# A nanobody against a phage tail assembly protein

The target was a phage tail assembly protein from Streptomycetaceae, possibly a single domain of it. The site was a largely helical surface, bordered by loops, where hydrophobic side chains lay among polar and charged ones.

Target sequence: MAKLNVADLRSEAATRYAALELETEDGRTIVLRNLLRLDDAARKTAQALLGAFAKKASGKGGKGKESTDDLAELDAQERAITDFLLLVADDTEALRDLLADFDLALKMALVEHWTEATQPGEAQRSAS

Starting nanobody: QVQLQESGGGLVQPGGSLRLSCAASGSITNRNAVGWYRQAPGKQREPVAISFGRGLLWYAEPVKGRFTISRDNAQNKVYLQMNSLKPEDTAVYYCWLRRYSDLFGSWGQGTQVTVSS

Folding the sequences together gives this model.
């Protein structure tokens, strides 16, 4: 029979399901956790936020027609991204303070880097 | 200007299967969100399945367990395997790609899926 120590299992999970460590300009580190390291309630919330972002990303069912609604939809996307990043952060207050200075482009870039860094089974990222 | 072209739609009986393919004219990377949206007659376009990077998948509740999105970044293709199809799945299905600089992403022309007895 195989034998498995729970402490060793915890260590394996911490290594296998890596987080993204975000180093701020003032030298602090904020950890954006792997989705698999969150509890069930947080994972369900994460899925709901991804769905909300997806619905707002679809626009009004057509492209090319400008309207003030496009700005409202961008604001909604930004809020969904912000809420998602805050959900996965180990220090919500520190991240909230940092994100106050981020525009949508930076928030999008951060969530994309988080996604690459925390993908289960991701072998290697290309050097950038 | 990435161009997207869907294929694989058609007429199928309830309970049947279809596989949609989407060919992109440009690169797809693990930083890009790719997915499938659908629009039924008289309804707004809605998300069906999205890959936020390689392993972070999202599915709409009505399709969970029946649809599977996959991507082949090396060939710039996105797929949607649709099993156990229902009449409620009848819609035009659109391939969608969001790159860092796109406000709402790029859309394909759509492919019709009709599920009818």
């Amino acid at each position: 029979m195989a034998k498995l120590n729970v402490a060793d299992l915890r260590s394996e999970a911490a290594t296998r399901y890596a987080a993204l460590e975000l180093e701020t300009e003032d030298g602090r580190t904020i950890v954006l956790r792997n989705l698999l390291r969150l509890d069930d309630a947080a994972r369900k919330t994460a899925q709901a936020l991804l769905g909300a972002f997806a619905k707002k990303a679809s626009g009004k069912g057509g492209k090319g027609k400008e309207s003030t609604d496009d700005l409202a939809e961008l604001d909604a996307q930004e809020r969904a991204i912000t809420d998602f990043l805050l959900l996965v952060a180990d220090d919500t207050e520190a991240l909230r303070d940092l994100l106050a200075d981020f525009d949508l482009a930076l928030k999008m870039a951060l969530v994309e880097h988080w996604t690459e860094a925390t993908q289960p089974g991701e072998a290697q990222r290309s050097a950038s | 200007q990435v161009q997207l072209q869907e294929s694989g739609g058609g007429l199928v009986q309830p309970g049947g299967s279809l596989r949609l393919s989407c060919a992109a004219s440009g690169s797809i990377t693990n930083r890009n969100a790719v997915g499938w949206y659908r629009q039924a007659p008289g309804k707004q376009r809605e998300p069906v399945a999205i890959s936020f990077g390689r392993g972070l998948l999202w599915y709409a509740e009505p399709v969970k367990g029946r649809f599977t999105i996959s991507r082949d970044n090396a060939q710039n293709k996105v797929y949607l395997q649709m099993n156990s199809l229902k009449p409620e799945d009848t819609a035009v299905y659109y391939c969608w790609l969001r790159r860092y600089s796109d406000l709402f992403g790029s859309w394909g022309q759509g492919t019709q899926v009709t599920v009818s007895s």

Residues are numbered sequentially along each chain, not by an antibody scheme. All structures and changes in binding were computed, and none was measured.

Initially, the nanobody's CDR1 met target Glu112, Glu116 and Glu122, while CDR2 covered target Leu50, Phe53 and Ala54 and reached Gln119. CDR3 extended across target Leu74, Gln77 and Met108, and framework residues lay along target Ala54 to Gly61. In each round, a script made substitutions in the best design so far, called the reference.

## 1. N30H, R31W and L57D

With N30H, R31W and L57D, the nanobody ranked far lower. Its Asn30 had hydrogen-bonded to target Glu122, Arg31 had formed a salt bridge with target Glu116, and Leu57 had grazed target Gln47. Tryptophan cannot supply that charge pairing, but the variant could not be placed reliably, leaving the cause unresolved.

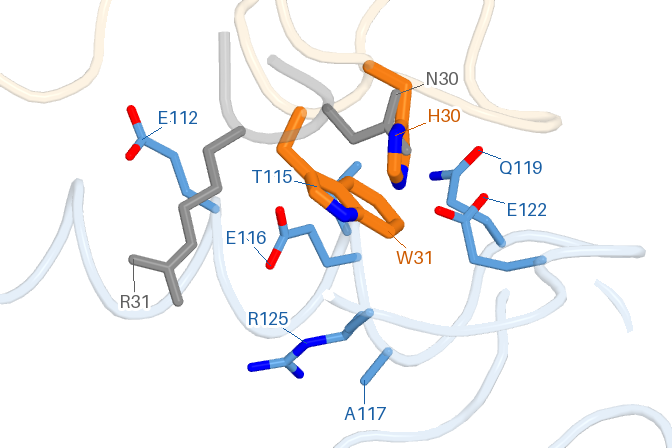
R31W and N30H overlaid on the earlier pose near target Glu112, Glu116 and Glu122, with old side chains gray, new ones orange and target residues blue. Throughout, dashed lines are the polar contacts of just the one model drawn; only those that persist from model to model count as bonds in the text.

## 2. F52H, R54Q and R98M

F52H, R54Q and R98M weakened predicted binding. Binder Phe52 had rested against target Leu50 and Phe53, whereas the more polar histidine only brushed Leu50. Met98 lost arginine's hydrogen bond to target Gln77 and its contact with Met108, meeting Phe53 instead. The pose shifted, and Gln54 lay against target Gln119. New hydrophobic contacts elsewhere apparently did not offset the losses.

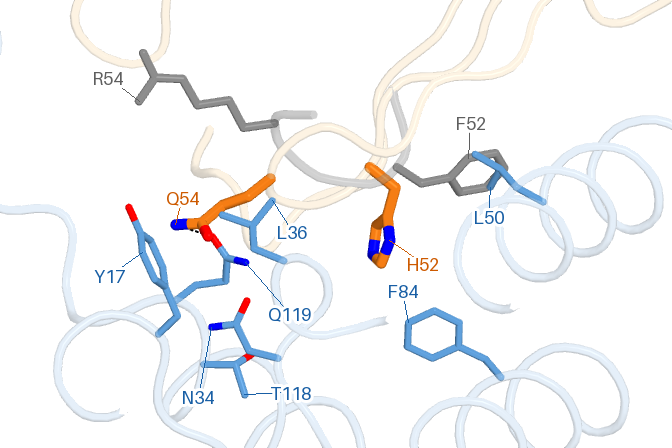
R54Q and F52H with target Leu50 and Gln119, the old binder overlaid on the new pose.

## 3. R31Y, R54H, L57T and F104G

The variant carrying R31Y, R54H, L57T and F104G was predicted to bind much worse, with no dependable pose. Glycine removed the binder ring that had lain against target Asp70, Glu73 and Leu74, and Tyr31 lacked arginine's charge. Either may have mattered more than the changes at binder positions 54 and 57, whose contacts had been marginal.

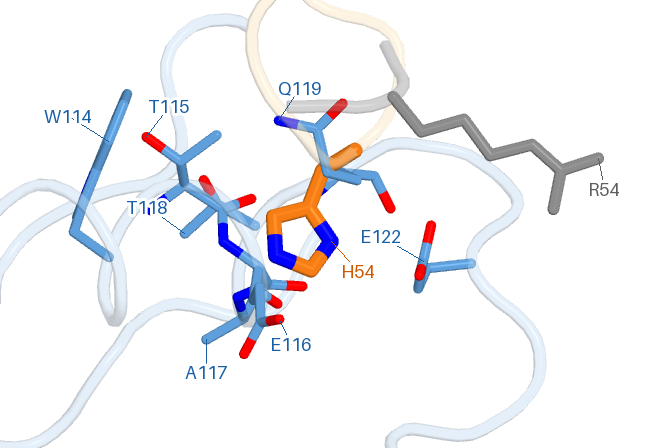
R54H overlaid on the earlier pose near target Thr115, Gln119 and Glu122.

## 4. R31I, G53S and Y100F

Predicted binding was far weaker after R31I, G53S and Y100F. Isoleucine put a hydrocarbon where the binder had faced glutamates, serine added bulk close to target Thr115 and Gln119, and phenylalanine removed the hydroxyl from a ring beside target Met108. No convincing complex emerged to distinguish these effects.

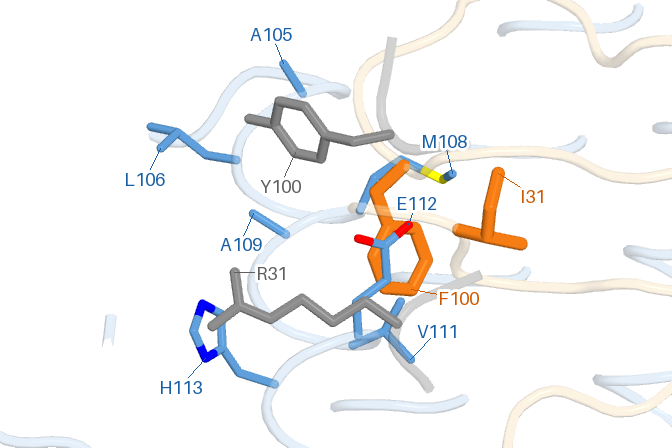
Y100F and R31I overlaid on the earlier pose near target Met108 and Glu112.

## 5. R31H, Y100T, L103V and G105R

R31H, Y100T, L103V and G105R together ranked much lower. Besides giving up the salt bridge at position 31, the binder had smaller side chains where it had met target Met108 and Leu74, and an arginine at a position without stable contact. Reduced hydrophobic coverage was a possible cause, although the pose was too uncertain to tell. The starting design remained the reference.

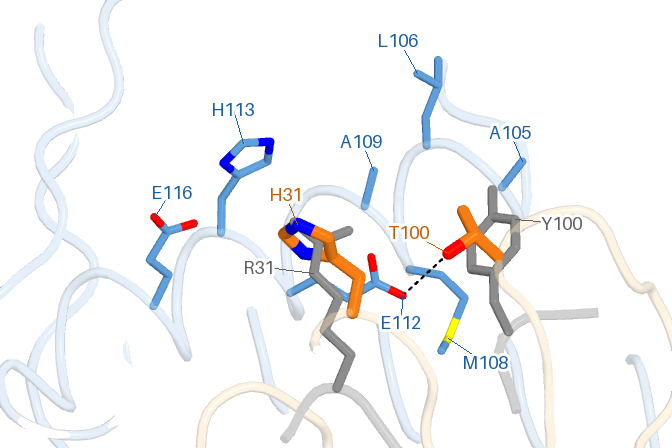
R31H and Y100T with target Met108, Glu112 and Glu116.

## 6. R54G

R54G alone strengthened predicted binding. The arginine had only skimmed target Gln119 and Glu122, and glycine was similarly peripheral, near target Pro120 and Gln124. Binder Arg31 gained contact with target His113. These small changes did not clearly explain the gain, though glycine may have eased the CDR2 turn. This variant became the reference.

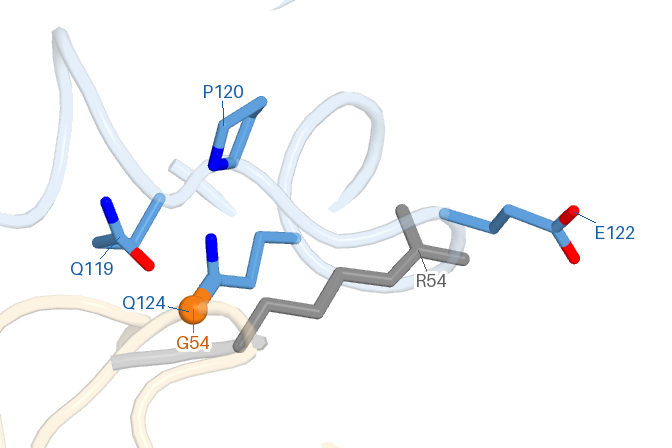
R54G with target Gln119, Pro120, Glu122 and Gln124.

## 7. F52W, L56R and Y100F

Adding F52W, L56R and Y100F made predicted binding much weaker, and no reliable pose was found. Binder Leu56 had nestled against target Leu50, Trp114, Thr115 and Gln119, a partly hydrophobic setting probably unsuited to arginine. Tryptophan may also have crowded target Leu50 and Phe53, while Phe100 altered a ring that had touched target Ala109.

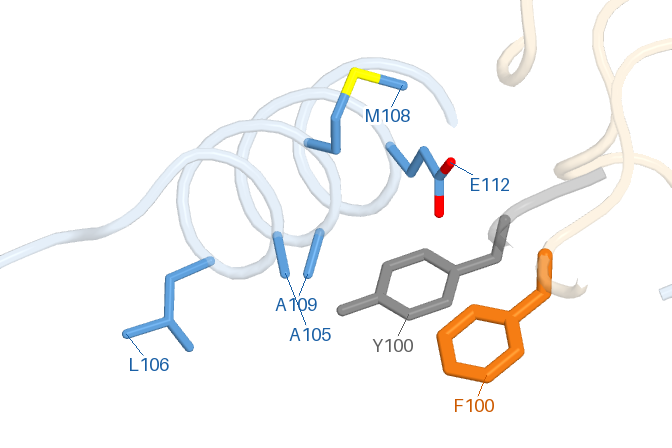
Y100F overlaid on the earlier pose near target Met108, Ala109 and Glu112.

## 8. G53T, R98L and Y100L

The combination of G53T, R98L and Y100L ranked far below the reference. Leucine could not reproduce the hydrogen bond from binder Arg98 to target Gln77. Threonine added a branched side chain near target Thr115, and Leu100 replaced the ring beside target Ala109. Without a trustworthy pose, their contributions remained unknown.

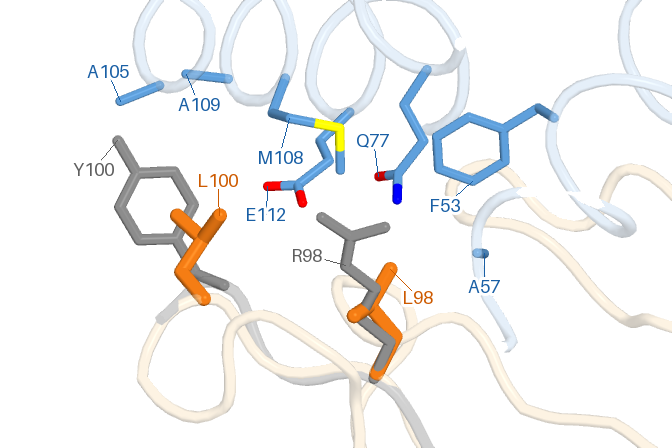
Y100L and R98L overlaid on the earlier pose near target Gln77, Met108 and Ala109.

## 9. R31H, A33M, G55S and Y100E

With R31H, A33M, G55S and Y100E, the nanobody was predicted to bind better. Its Ser55 hydrogen-bonded to target Gln119 through both backbone and side-chain interactions, where glycine had made only light contact. Met33 reached target Phe53, which alanine had not.

These gains may have outweighed the apparent costs. Binder His31 lay against target Glu112 without arginine's bonds to His113 and Glu116, and binder Glu100 brought a like charge close to target Glu112. All four substitutions were carried forward, although none could be credited individually.

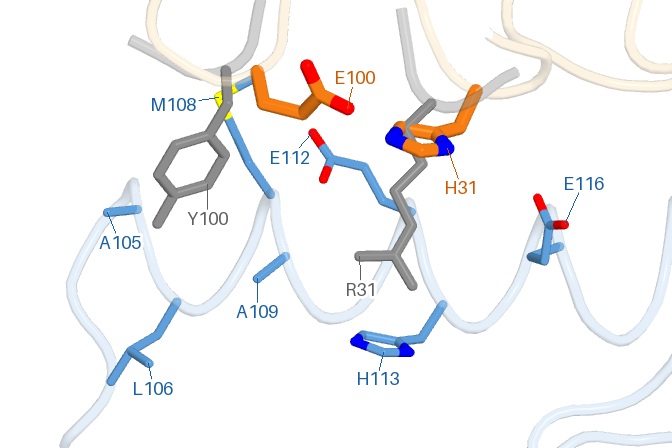
R31H and Y100E with target Glu112, His113 and Glu116.

## 10. F52D, G54D, S55G and L57W

F52D, G54D, S55G and L57W lowered the ranking sharply. Aspartate replaced the binder ring against target Leu50 and Phe53, a poor chemical match, and glycine removed the serine hydroxyl beside target Gln119. Positions 54 and 57 both grew bulkier. The variant could not be positioned with confidence.

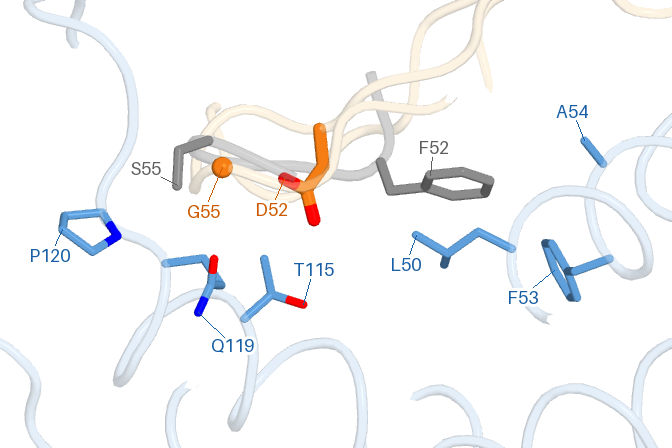
F52D and S55G overlaid on the earlier pose near target Leu50, Phe53 and Gln119.

## 11. M33T, F52I, S55A and L56Y

After M33T, F52I, S55A and L56Y, predicted binding was far weaker. The nanobody moved to another surface, with its Ile52 and Tyr56 against target Asp83 and Leu86. Binder Thr33 had no stable partner, and Ala55 only grazed target Arg96. Disturbing the contacts with target Leu50, Phe53 and Gln119 together probably undermined the original pose.

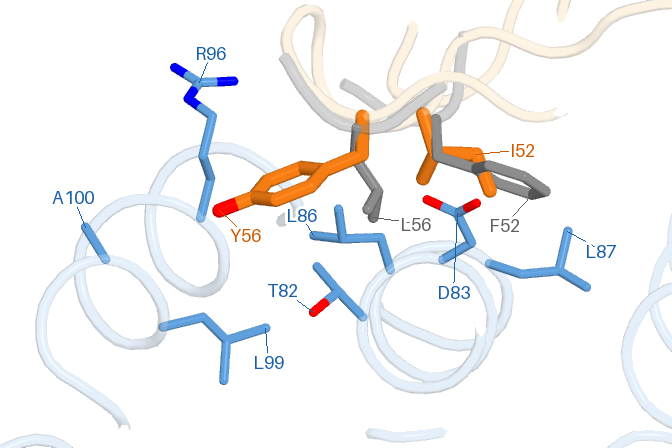
L56Y and F52I with target Asp83, Leu86 and Arg96, the old binder overlaid on the new pose.

## 12. G54N, L56T and R98F

The design with G54N, L56T and R98F ranked much lower and lacked a credible pose. Binder Arg98 had hydrogen-bonded to target Gln77 and the backbone of Ala57, which a phenyl ring cannot do. Thr56 offered target Leu50 less hydrophobic surface, and Asn54 may have restricted the turn.

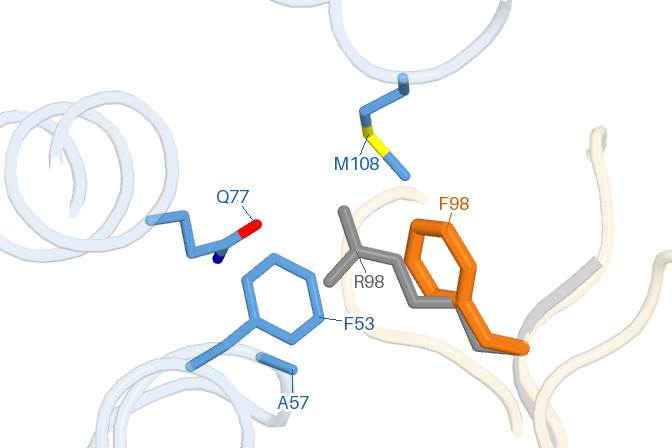
R98F overlaid on the earlier pose near target Phe53, Ala57 and Gln77.

## 13. T29I, F52Y and S55D

T29I, F52Y and S55D greatly weakened predicted binding. Binder Thr29 had scarcely reached the target's C-terminal tail. Likelier causes were the hydroxyl introduced near target Leu50 and Phe53, or the charge replacing serine beside target Gln119, but the placement was too doubtful to test either.

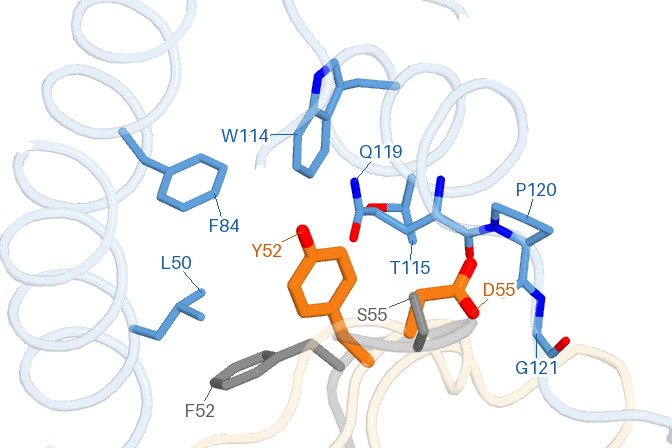
F52Y and S55D overlaid on the earlier pose near target Leu50 and Gln119.

## 14. I50T, F52Y, G53D and F104L

The nanobody was predicted to bind far worse with I50T, F52Y, G53D and F104L. In a different pose, its Tyr52 hydrogen-bonded to target Asp83 and the backbone of Arg79, while its Asp53 formed a salt bridge with that arginine. Binder Thr50 brushed target Ala48, and Leu104 met target Ala41 and Ala42 rather than Leu74. The new polar bonds apparently could not replace the original interface, and the round 9 design remained the reference.

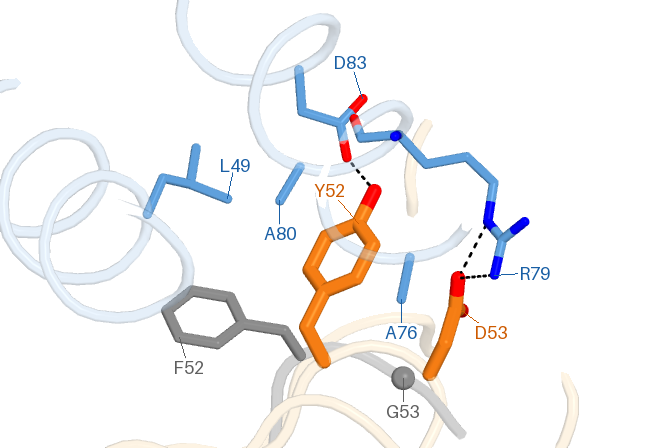
F52Y and G53D with target Arg79 and Asp83, the old binder overlaid on the new pose.

## 15. N30S, N32T and E100Y

N30S, N32T and E100Y produced stronger predicted binding. The binder's restored Tyr100 lay across target Met108, Val111 and Glu112, removing the pairing of like charges. Neither Ser30 nor Thr32 contacted the target steadily, so tyrosine was the likeliest contributor, though it was not isolated. As the pose shifted, binder Arg45 bonded to the backbone of target Ser58, while binder Met33 left target Phe53. This design became the reference.

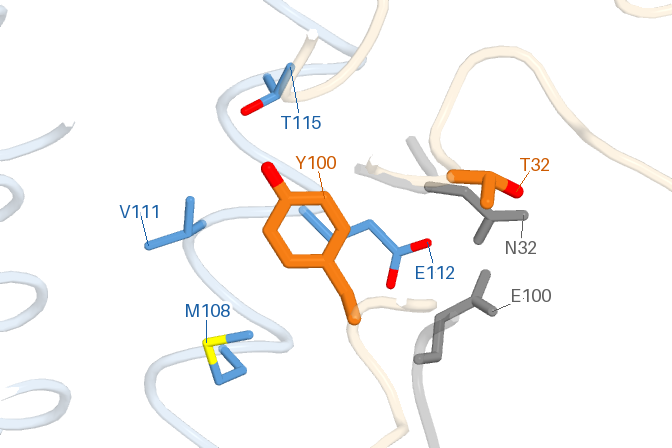
E100Y and N32T with target Met108, Val111 and Glu112.

## 16. Y100N

Y100N, made alone, ranked lower. Asparagine hydrogen-bonded to target Glu112 but gave up the ring's contacts with Met108 and Val111. Binder Met33 regained target Phe53, while binder Arg45 lost its bond to the backbone of target Ser58. The result suggested that covering this hydrophobic patch was worth more than a hydrogen bond at its edge.

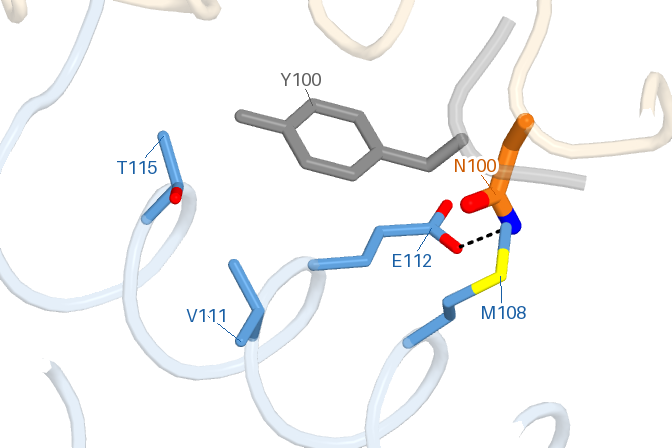
Y100N with target Met108, Val111 and Glu112.

## The resulting design and the target's preferences

The round 15 design was the best overall, ranking far above the start with a confidently modelled interface. It carried N30S, R31H, N32T, A33M, R54G and G55S.

Final nanobody: QVQLQESGGGLVQPGGSLRLSCAASGSITSHTMVGWYRQAPGKQREPVAISFGGSLLWYAEPVKGRFTISRDNAQNKVYLQMNSLKPEDTAVYYCWLRRYSDLFGSWGQGTQVTVSS

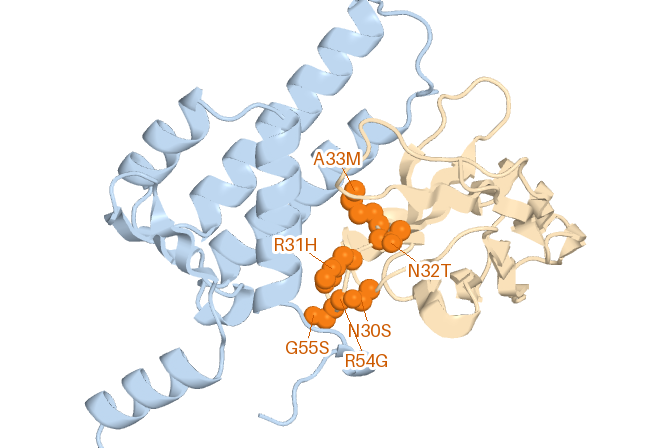
The final complex, with the target pale blue, the binder pale orange and side chains that differ from the start as orange spheres.

The predictions favored a hydrophobic center, with binder Phe52, Leu56 and Trp58 around target Leu50, and Phe52 also against target Phe53. Polar contacts flanked it, from binder Ser55 to target Gln119, Arg98 to target Gln77, and framework Tyr37 and Arg45 to the target backbone. Binder Phe104 covered target Leu74, and histidine sufficed at position 31 without a salt bridge.

Single substitutions gave the clearest preferences: glycine over arginine at binder position 54, and tyrosine over asparagine at 100. Every variant that replaced binder Phe52, Gly53, Leu56, Leu57, Arg98 or Phe104 ranked lower, though always with other changes present. On that qualified evidence, the predictions favored retaining those residues and avoiding bulk at position 53, charge in the hydrophobic center, and nonpolar replacements for Arg98.